Editing a minibinder against an ester cyclase

The target is an ester cyclase from Actinomycetota, or possibly one domain of it.

Target sequence: MPVILPDANPDGDTEETRRVFVEFMVGQERDFPYPPDDSWKGRMRALVEEYCDPDIVIRNVPVRSPGRDGYADFLVALGMAYPDGQTSFNLIAADGDTVASKWTFRATQQSAHFEHGAAGQKIEIDGMSFARVRGGKLVEYYSLADKLAWAKQLGIVDQSVEL

Starting binder, 92 residues: GDEDEEDEDEEESELFEEVMELFFSAFGMLGGIYNKFKKSMNEEDKEEYRSIAKEMLFLYDAIFYSDMPLEEIKELLEALIERLEEFYEKLQ

This is the structural model for those sequences.
């Protein structure tokens, strides 16, 4: 089977690319009051405004609208869904205008609206993200999370299923 | 003026946040049920659990990949949350 390689990487500032990606990821840290309020949501939207191009291309992430605004909506929703969510990066590798990362996301699938306690199902999801940086801003973001592992951990899909 | 258009954009964004909060709350309730009852559910219970999960996955697709109005999705999520509460009480 042939392996098709990309053309040589375009010129870019590898250190700037890494810095922008890391600052954006660190800025998403969950340091907000519980329950979340408008101040927390505003900080997330401001972070996206600072680090993302208005027309950023978002791939394989659930967004209702294209560009920066759709991505901000998703990030706000994700923060509300997993208040105890924590991302550990195993690898961040930048080359030119491109950065690749490998991470593990840990959280509890739980609901504050469920009066029978906050103890929910622990989840641990591996994933990968790729980004492109131009002019000090993210212009493309792709993420691939292990959704089958998530579904198995929640008993939605039988543990014996393999894809 | 664009005040009416700006107000509708804000209302749509607020409705989306509300829908997502309900959606993740429903999945959180499902997570709580699974964590507490996964070892005691019989086959009928497992069928109901998976049926609820399939409806949630359908609503996920509706939120992101369909033309269904968010207000309709919200009503379906509210009904699903009631179904989840009834299921929890049954499993007690």
């Amino acid at each position: 089977m042939p392996v098709i390689l990309p053309d040589a990487n375009p010129d870019g500032d590898t250190e700037e690319t890494r810095r922008v990606f890391v600052e954006f990821m660190v800025g998403q840290e969950r340091d907000f009051p519980y329950p979340p309020d408008d101040s927390w949501k505003g900080r997330m939207r401001a972070l996206v405004e600072e680090y993302c191009d208005p027309d950023i291309v978002i791939r394989n992430v659930p967004v209702r609208s294209p560009g920066r605004d759709g991505y901000a909506d998703f990030l706000v929703a994700l923060g509300m869904a997993y208040p105890d969510g924590q991302t550990s990066f195993n690898l961040i590798a930048a080359d030119g205008d491109t950065v690749a990362s490998k991470w593990t996301f840990r959280a509890t699938q739980q609901s504050a609206h469920f009066e029978h306690g906050a103890a929910g199902q622990k989840i641990e999801i591996d994933g990968m993200s790729f980004a492109r940086v131009r002019g000090g801003k993210l212009v493309e973001y792709y993420s691939l999370a292990d959704k089958l592992a998530w579904a198995k951990q929640l008993g939605i899909v039988d543990q014996s299923v393999e894809l | 003026g664009d005040e009416d258009e700006e107000d509708e954009d804000e209302e749509e964004s607020e409705l989306f946040e509300e829908v997502m909060e309900l959606f993740f709350s429903a999945f959180g309730m499902l997570g709580g049920i699974y964590n507490k009852f996964k070892k005691s559910m019989n086959e009928e219970d497992k069928e109901e659990y998976r049926s609820i999960a399939k409806e949630m996955l359908f609503l996920y697709d509706a939120i992101f990949y369909s033309d269904m109005p968010l207000e309709e999705i919200k009503e379906l999520l509210e009904a699903l949350i009631e179904r989840l509460e009834e299921f929890y009480e049954k499993l007690q």

The site on the target is largely loops. P62, V63 and R64 form one part, and a helix contributes A77, M80 and A81. The rest comes mainly from Q109 to Q121 and from W150 to I156. The binder engages this surface with three helices, the first supplying most of the contacts. Every structure and binding outcome here is computed, and nothing has been measured.

The first mutant changes G to L at position 28, and the predicted verdict is strongly detrimental. This glycine in the binder's first helix only grazes target Q109, Q110 and S111. With leucine, the binder cannot be placed with confidence, so there are no new contacts to read. Probably the helix passes too close to the target to admit a bulky side chain.

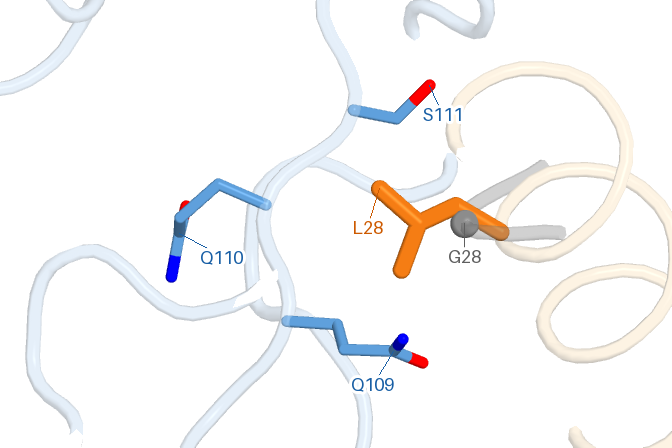
G to L at position 28 near target Q109, Q110 and S111, with the old residue gray, the new one orange and the target's residues blue. Each close-up shows one of several predicted models, with close polar atoms joined by dashes; only those that persist from model to model count as bonds in the text.

By the model's reckoning, F to L at position 27 gives a weaker binder than the starting design. The phenylalanine, also in the first helix, rests against target W150 and I156. Leucine keeps both and adds target L154, but binder S25 and Y34 lose contacts. A broad aromatic ring may suit this hydrophobic patch better than a branched side chain does.

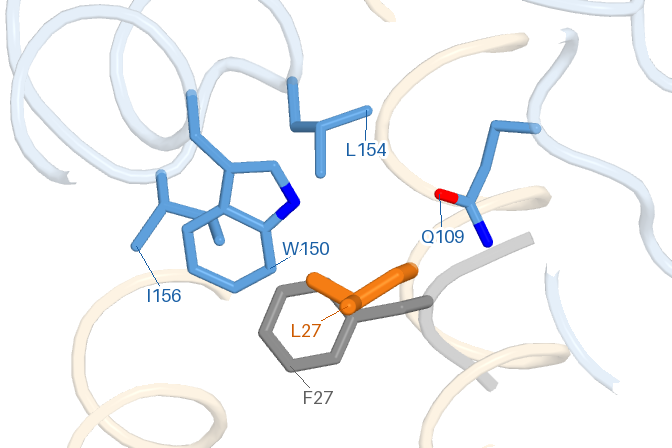
F to L at position 27, beside target W150, L154 and I156.

Together, F to L at position 24 and F to H at position 27 push predicted binding sharply downward. Binder position 24 trades target A77 for M80 while keeping A81. The histidine hydrogen bonds to the backbone of target L154 but gives up W150, and the binder shifts. Replacing both phenylalanines plausibly weakens the hydrophobic center of the interface, though the cost cannot be divided between them.

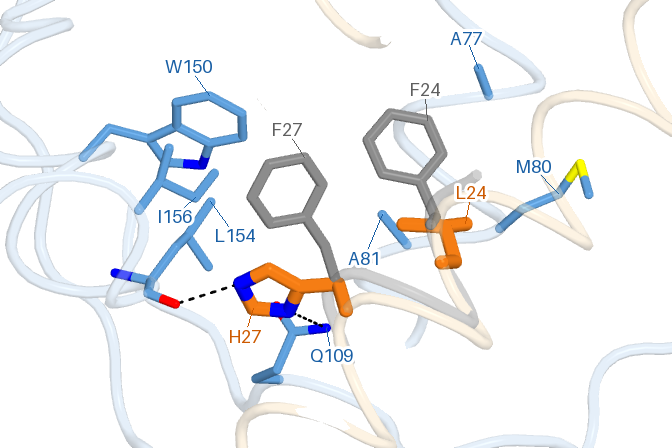
F to L at position 24 and F to H at position 27, with target A77, M80, A81, W150 and L154.

Changing G to S at position 31 and G to T at position 32 seems to hurt in the prediction. Binder G31, in the first helix, makes a backbone-to-backbone hydrogen bond with target Q121, whereas serine lies against target Q109 instead. Position 32 goes from glancing contacts to packing on target F114. The lost hydrogen bond is a reasonable suspect, but either edit could be responsible.

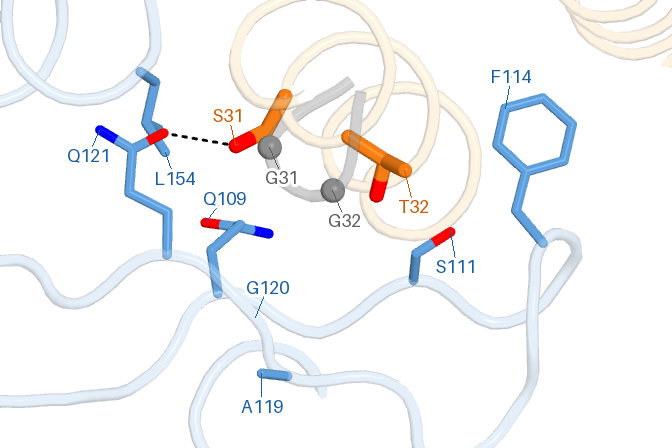
G to S at position 31 and G to T at position 32, with target Q109, F114 and Q121.

Next come G to T at position 32 and Y to F at position 60. This mutant is predicted to bind more strongly than the starting design. Threonine again reaches target F114, while position 60, in the second helix, stays on target P62 without its hydroxyl. Binder M29 and E85 pick up target H113, and binder E21 forms a salt bridge with target K41, although contacts with target H116 go. Neither edit is isolated, but threonine's presence here points toward the serine as the previous mutant's problem. Both edits are carried forward.

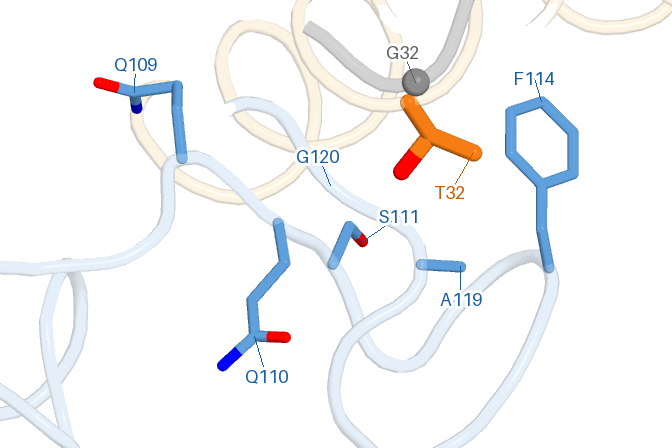
G to T at position 32, with target S111, F114 and A119.

For A to M at position 53 with F to G at position 64, the computed verdict is strongly detrimental relative to the new best design so far. Both sit in the second helix. Methionine touches target I156 just as alanine does, but glycine all but abandons target P62, V63 and R64, which the phenylalanine covers. The binder shifts and loses salt bridges to target R64 and K41. Removing the ring looks the likelier cause, though methionine could also crowd the interface.

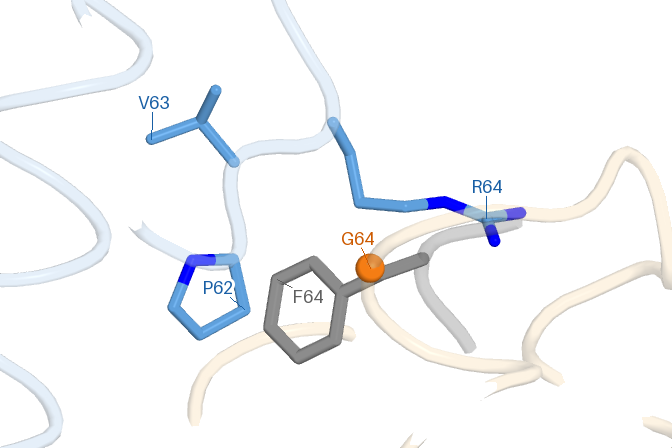
F to G at position 64, beside target P62, V63 and R64.

The model makes N to F at position 35 a much weaker binder than the best design so far. Late in the first helix, the asparagine hydrogen bonds to the backbone of target A119 and lies against G120 and Q121. Phenylalanine cannot make that bond and sits on target Q121 and L154 instead. Exposed loop backbone seems to need a polar partner here.

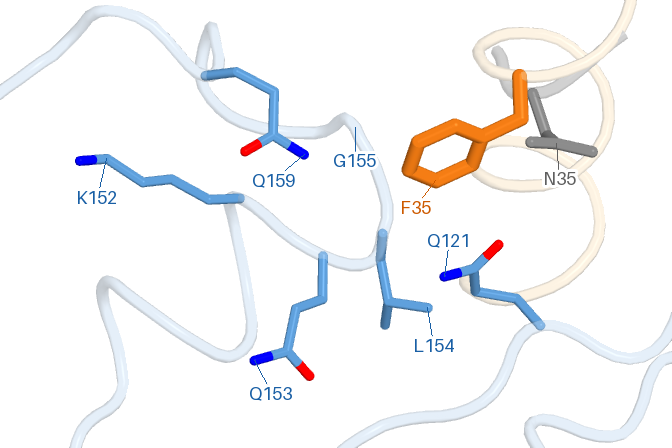
N to F at position 35 near target Q121 and L154, with the old binder laid onto the new pose.

Changing N to Q at position 35 and L to M at position 70 appears to hurt modelled binding badly. Glutamine keeps the amide, yet loses target A119 and G120 and retains only Q121. Methionine, in the third helix, meets target R64 as leucine does. It may share the blame, but the contacts suggest that length matters at position 35 as well as polarity.

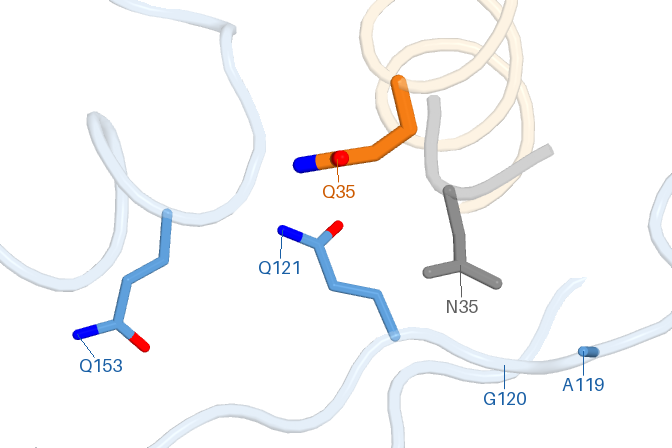
N to Q at position 35, with target A119, G120 and Q121.

Basically, E to D at both positions 17 and 85 leaves predicted binding where it is. In the first helix, the shorter D17 gives up a salt bridge with target R45, suggesting that this bridge contributes little. In the third, D85 still hydrogen bonds to target H113 and rests against it. Neither edit is kept.

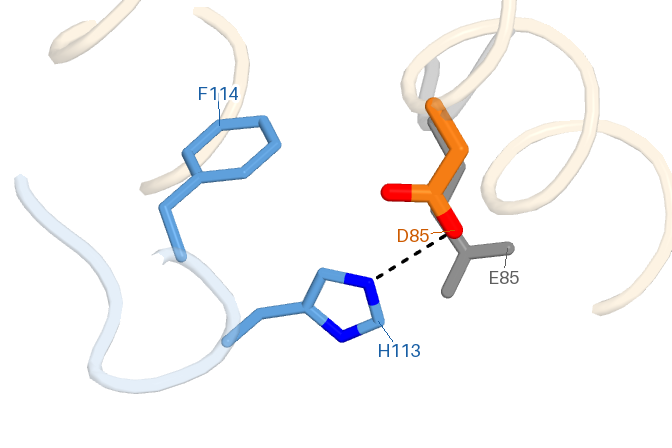
E to D at position 85, beside target H113 and F114.

With E to W at position 12, the mutant is expected to bind more weakly than the best design so far. The glutamate, early in the first helix, forms a salt bridge with target R64, which tryptophan hardly reaches. Binder F64 also loses that arginine, and binder N35 its bond to target A119. Complementary charge appears more useful here than bulk.

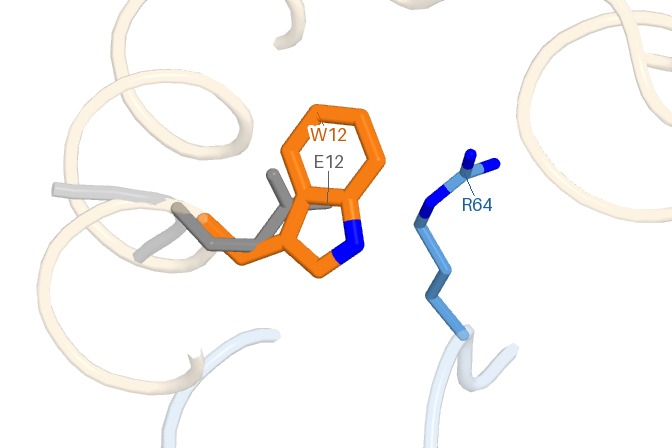
E to W at position 12, beside target R64.

Y to V at position 88 comes out as detrimental in the calculation. Both side chains reach target F114 from the third helix, but with valine, nearby binder E85 loses its hold on target H113. The larger tyrosine may help seat this helix against the loop, and valine is also a poor helix former.

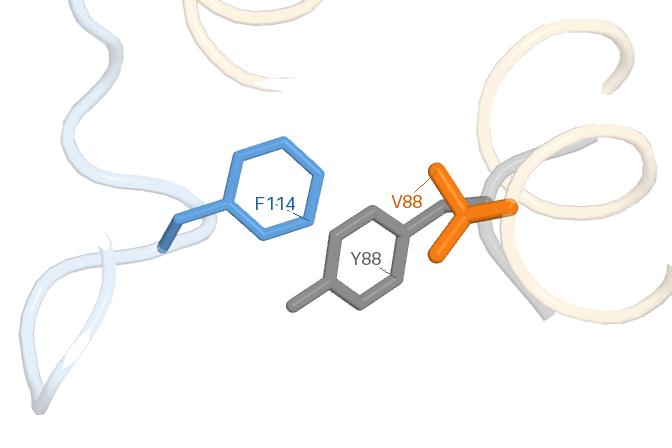
Y to V at position 88, beside target F114.

By the model's estimate, S to G at position 25 with Y to K at position 88 binds far more weakly than the best design so far. Glycine removes the hydrogen bond from the first helix to target S111. Lysine leaves target F114 and merely brushes H116, and binder T32 loses F114 too. Both edits withdraw contacts from the same target loop, which may explain the size of the drop.

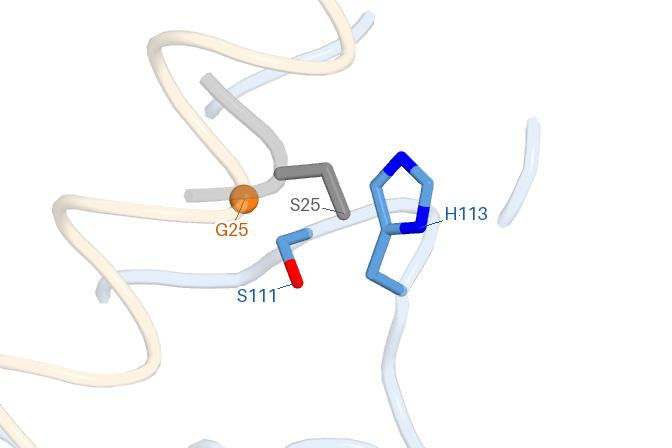
S to G at position 25, with target S111 and H113.

I to V at position 63 pushes predicted binding upward. This second-helix residue hydrogen bonds to target R64 through its own backbone before and after, so its direct contacts do not explain the gain. Elsewhere, binder R50 gains target G155 and I156, and binder L57 meets target W150, while binder E17, F27 and F60 lose target R45, I156 and P62, respectively. The smaller side chain may let the helix settle differently. This edit joins T32 and F60 in the best design so far.

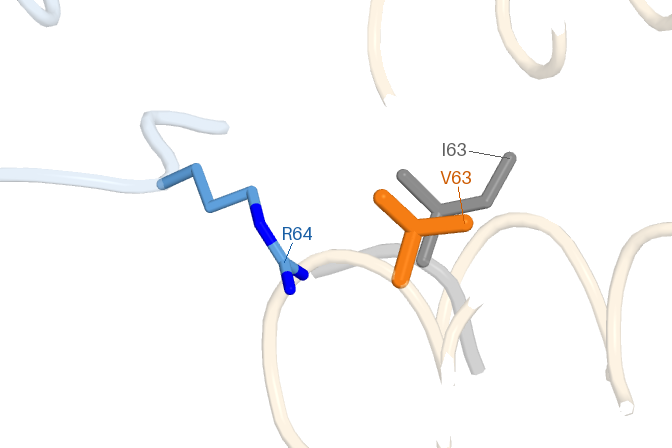
I to V at position 63, beside target R64.

Changing G to S at position 31 and M to K at position 68 looks very harmful in the prediction. Serine still hydrogen bonds to the backbone of target Q121, but glycine's backbone-to-backbone bond is gone. Binder K38 also loses Q121, and binder R50 lets go of target G155 and I156. Position 68, in a loop, has little contact with the target either way. Both mutants containing S31 fare poorly, which suggests a need for glycine, although neither tests it alone.

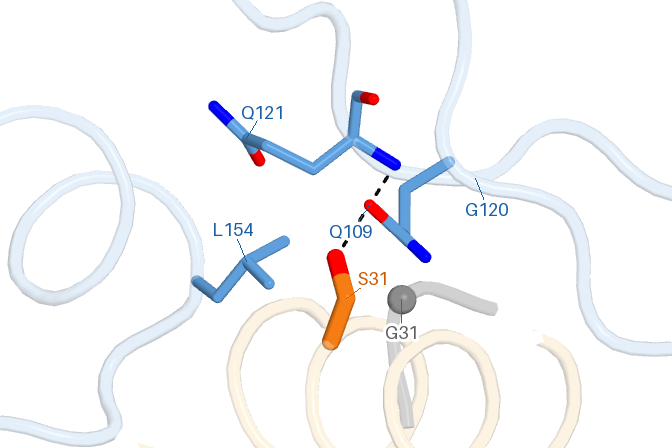
G to S at position 31, with target Q109, G120 and Q121.

With D to K at position 9, the mutant is predicted to bind about as strongly as the best design so far. Neither side chain makes a lasting target contact from this early part of the first helix, which probably explains why reversing the charge is tolerated. The edit is not kept.

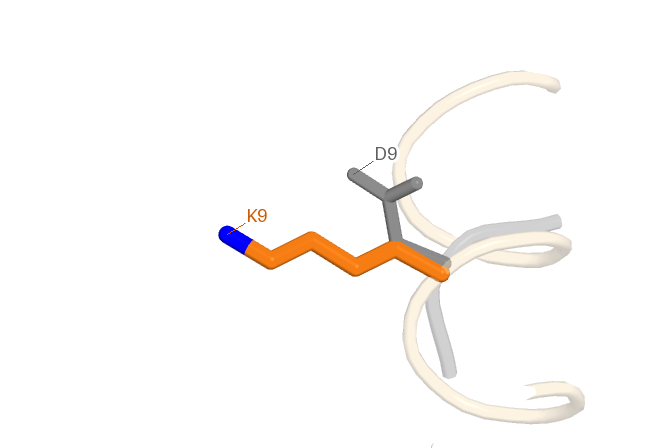
D to K at position 9, with no target residue close enough to be drawn.

For N to F at position 35, now in the design carrying V63, the computed verdict is again strongly detrimental. The bond to target A119 disappears, and the ring lies on target Q121, Q153 and L154. The binder shifts, its G31 losing the backbone bond to Q121 and its F24 leaving target A77. The asparagine may therefore help hold the first helix in register.

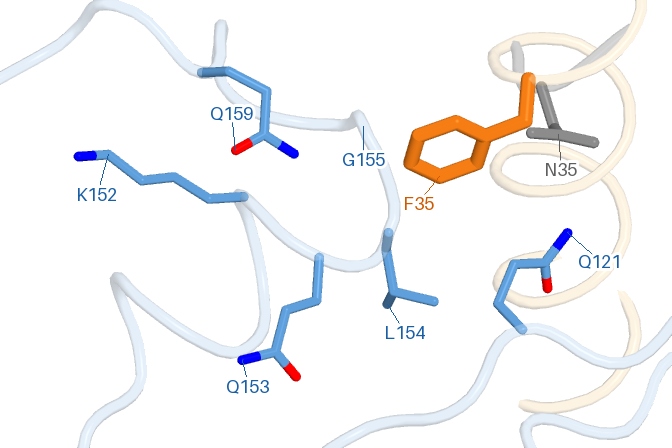
N to F at position 35 near target Q121, Q153 and L154, with the old binder laid onto the new pose.

The best design overall carries G to T at position 32, Y to F at position 60 and I to V at position 63. It is predicted to bind far better than the starting design, and its interface is modelled with confidence.

Final sequence: GDEDEEDEDEEESELFEEVMELFFSAFGMLGTIYNKFKKSMNEEDKEEYRSIAKEMLFLFDAVFYSDMPLEEIKELLEALIERLEEFYEKLQ

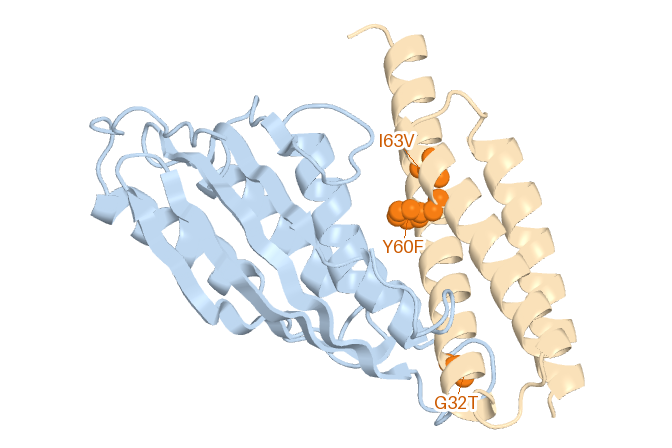
The whole final complex, with the target pale blue, the binder pale orange and the side chains that differ from the start as orange spheres.

The predictions favor a first helix that lies close against the target from Q109 to Q121. That means glycine at binder position 28 and probably 31, and a short amide, asparagine, at 35 to reach the backbone of target A119. Binder position 32 has room for threonine, which in the final model touches target F114 and hydrogen bonds to the backbone of S111.

Around this, the predictions favor aromatic binder residues on the hydrophobic patches: F27 on target W150, Y88 on target F114 and, judging from paired edits, F24 on target A77, M80 and A81 and F64 on target P62 to R64. They also favor an acid at binder position 12 facing target R64, and valine over isoleucine at 63. Binder position 9 tolerates a charge reversal, and 17 and 85 accept shorter acids. The changes to avoid, as modelled, are adding bulk at 28, lengthening or removing the amide at 35, and taking away the aromatic rings, even when the replacement finds new contacts of its own.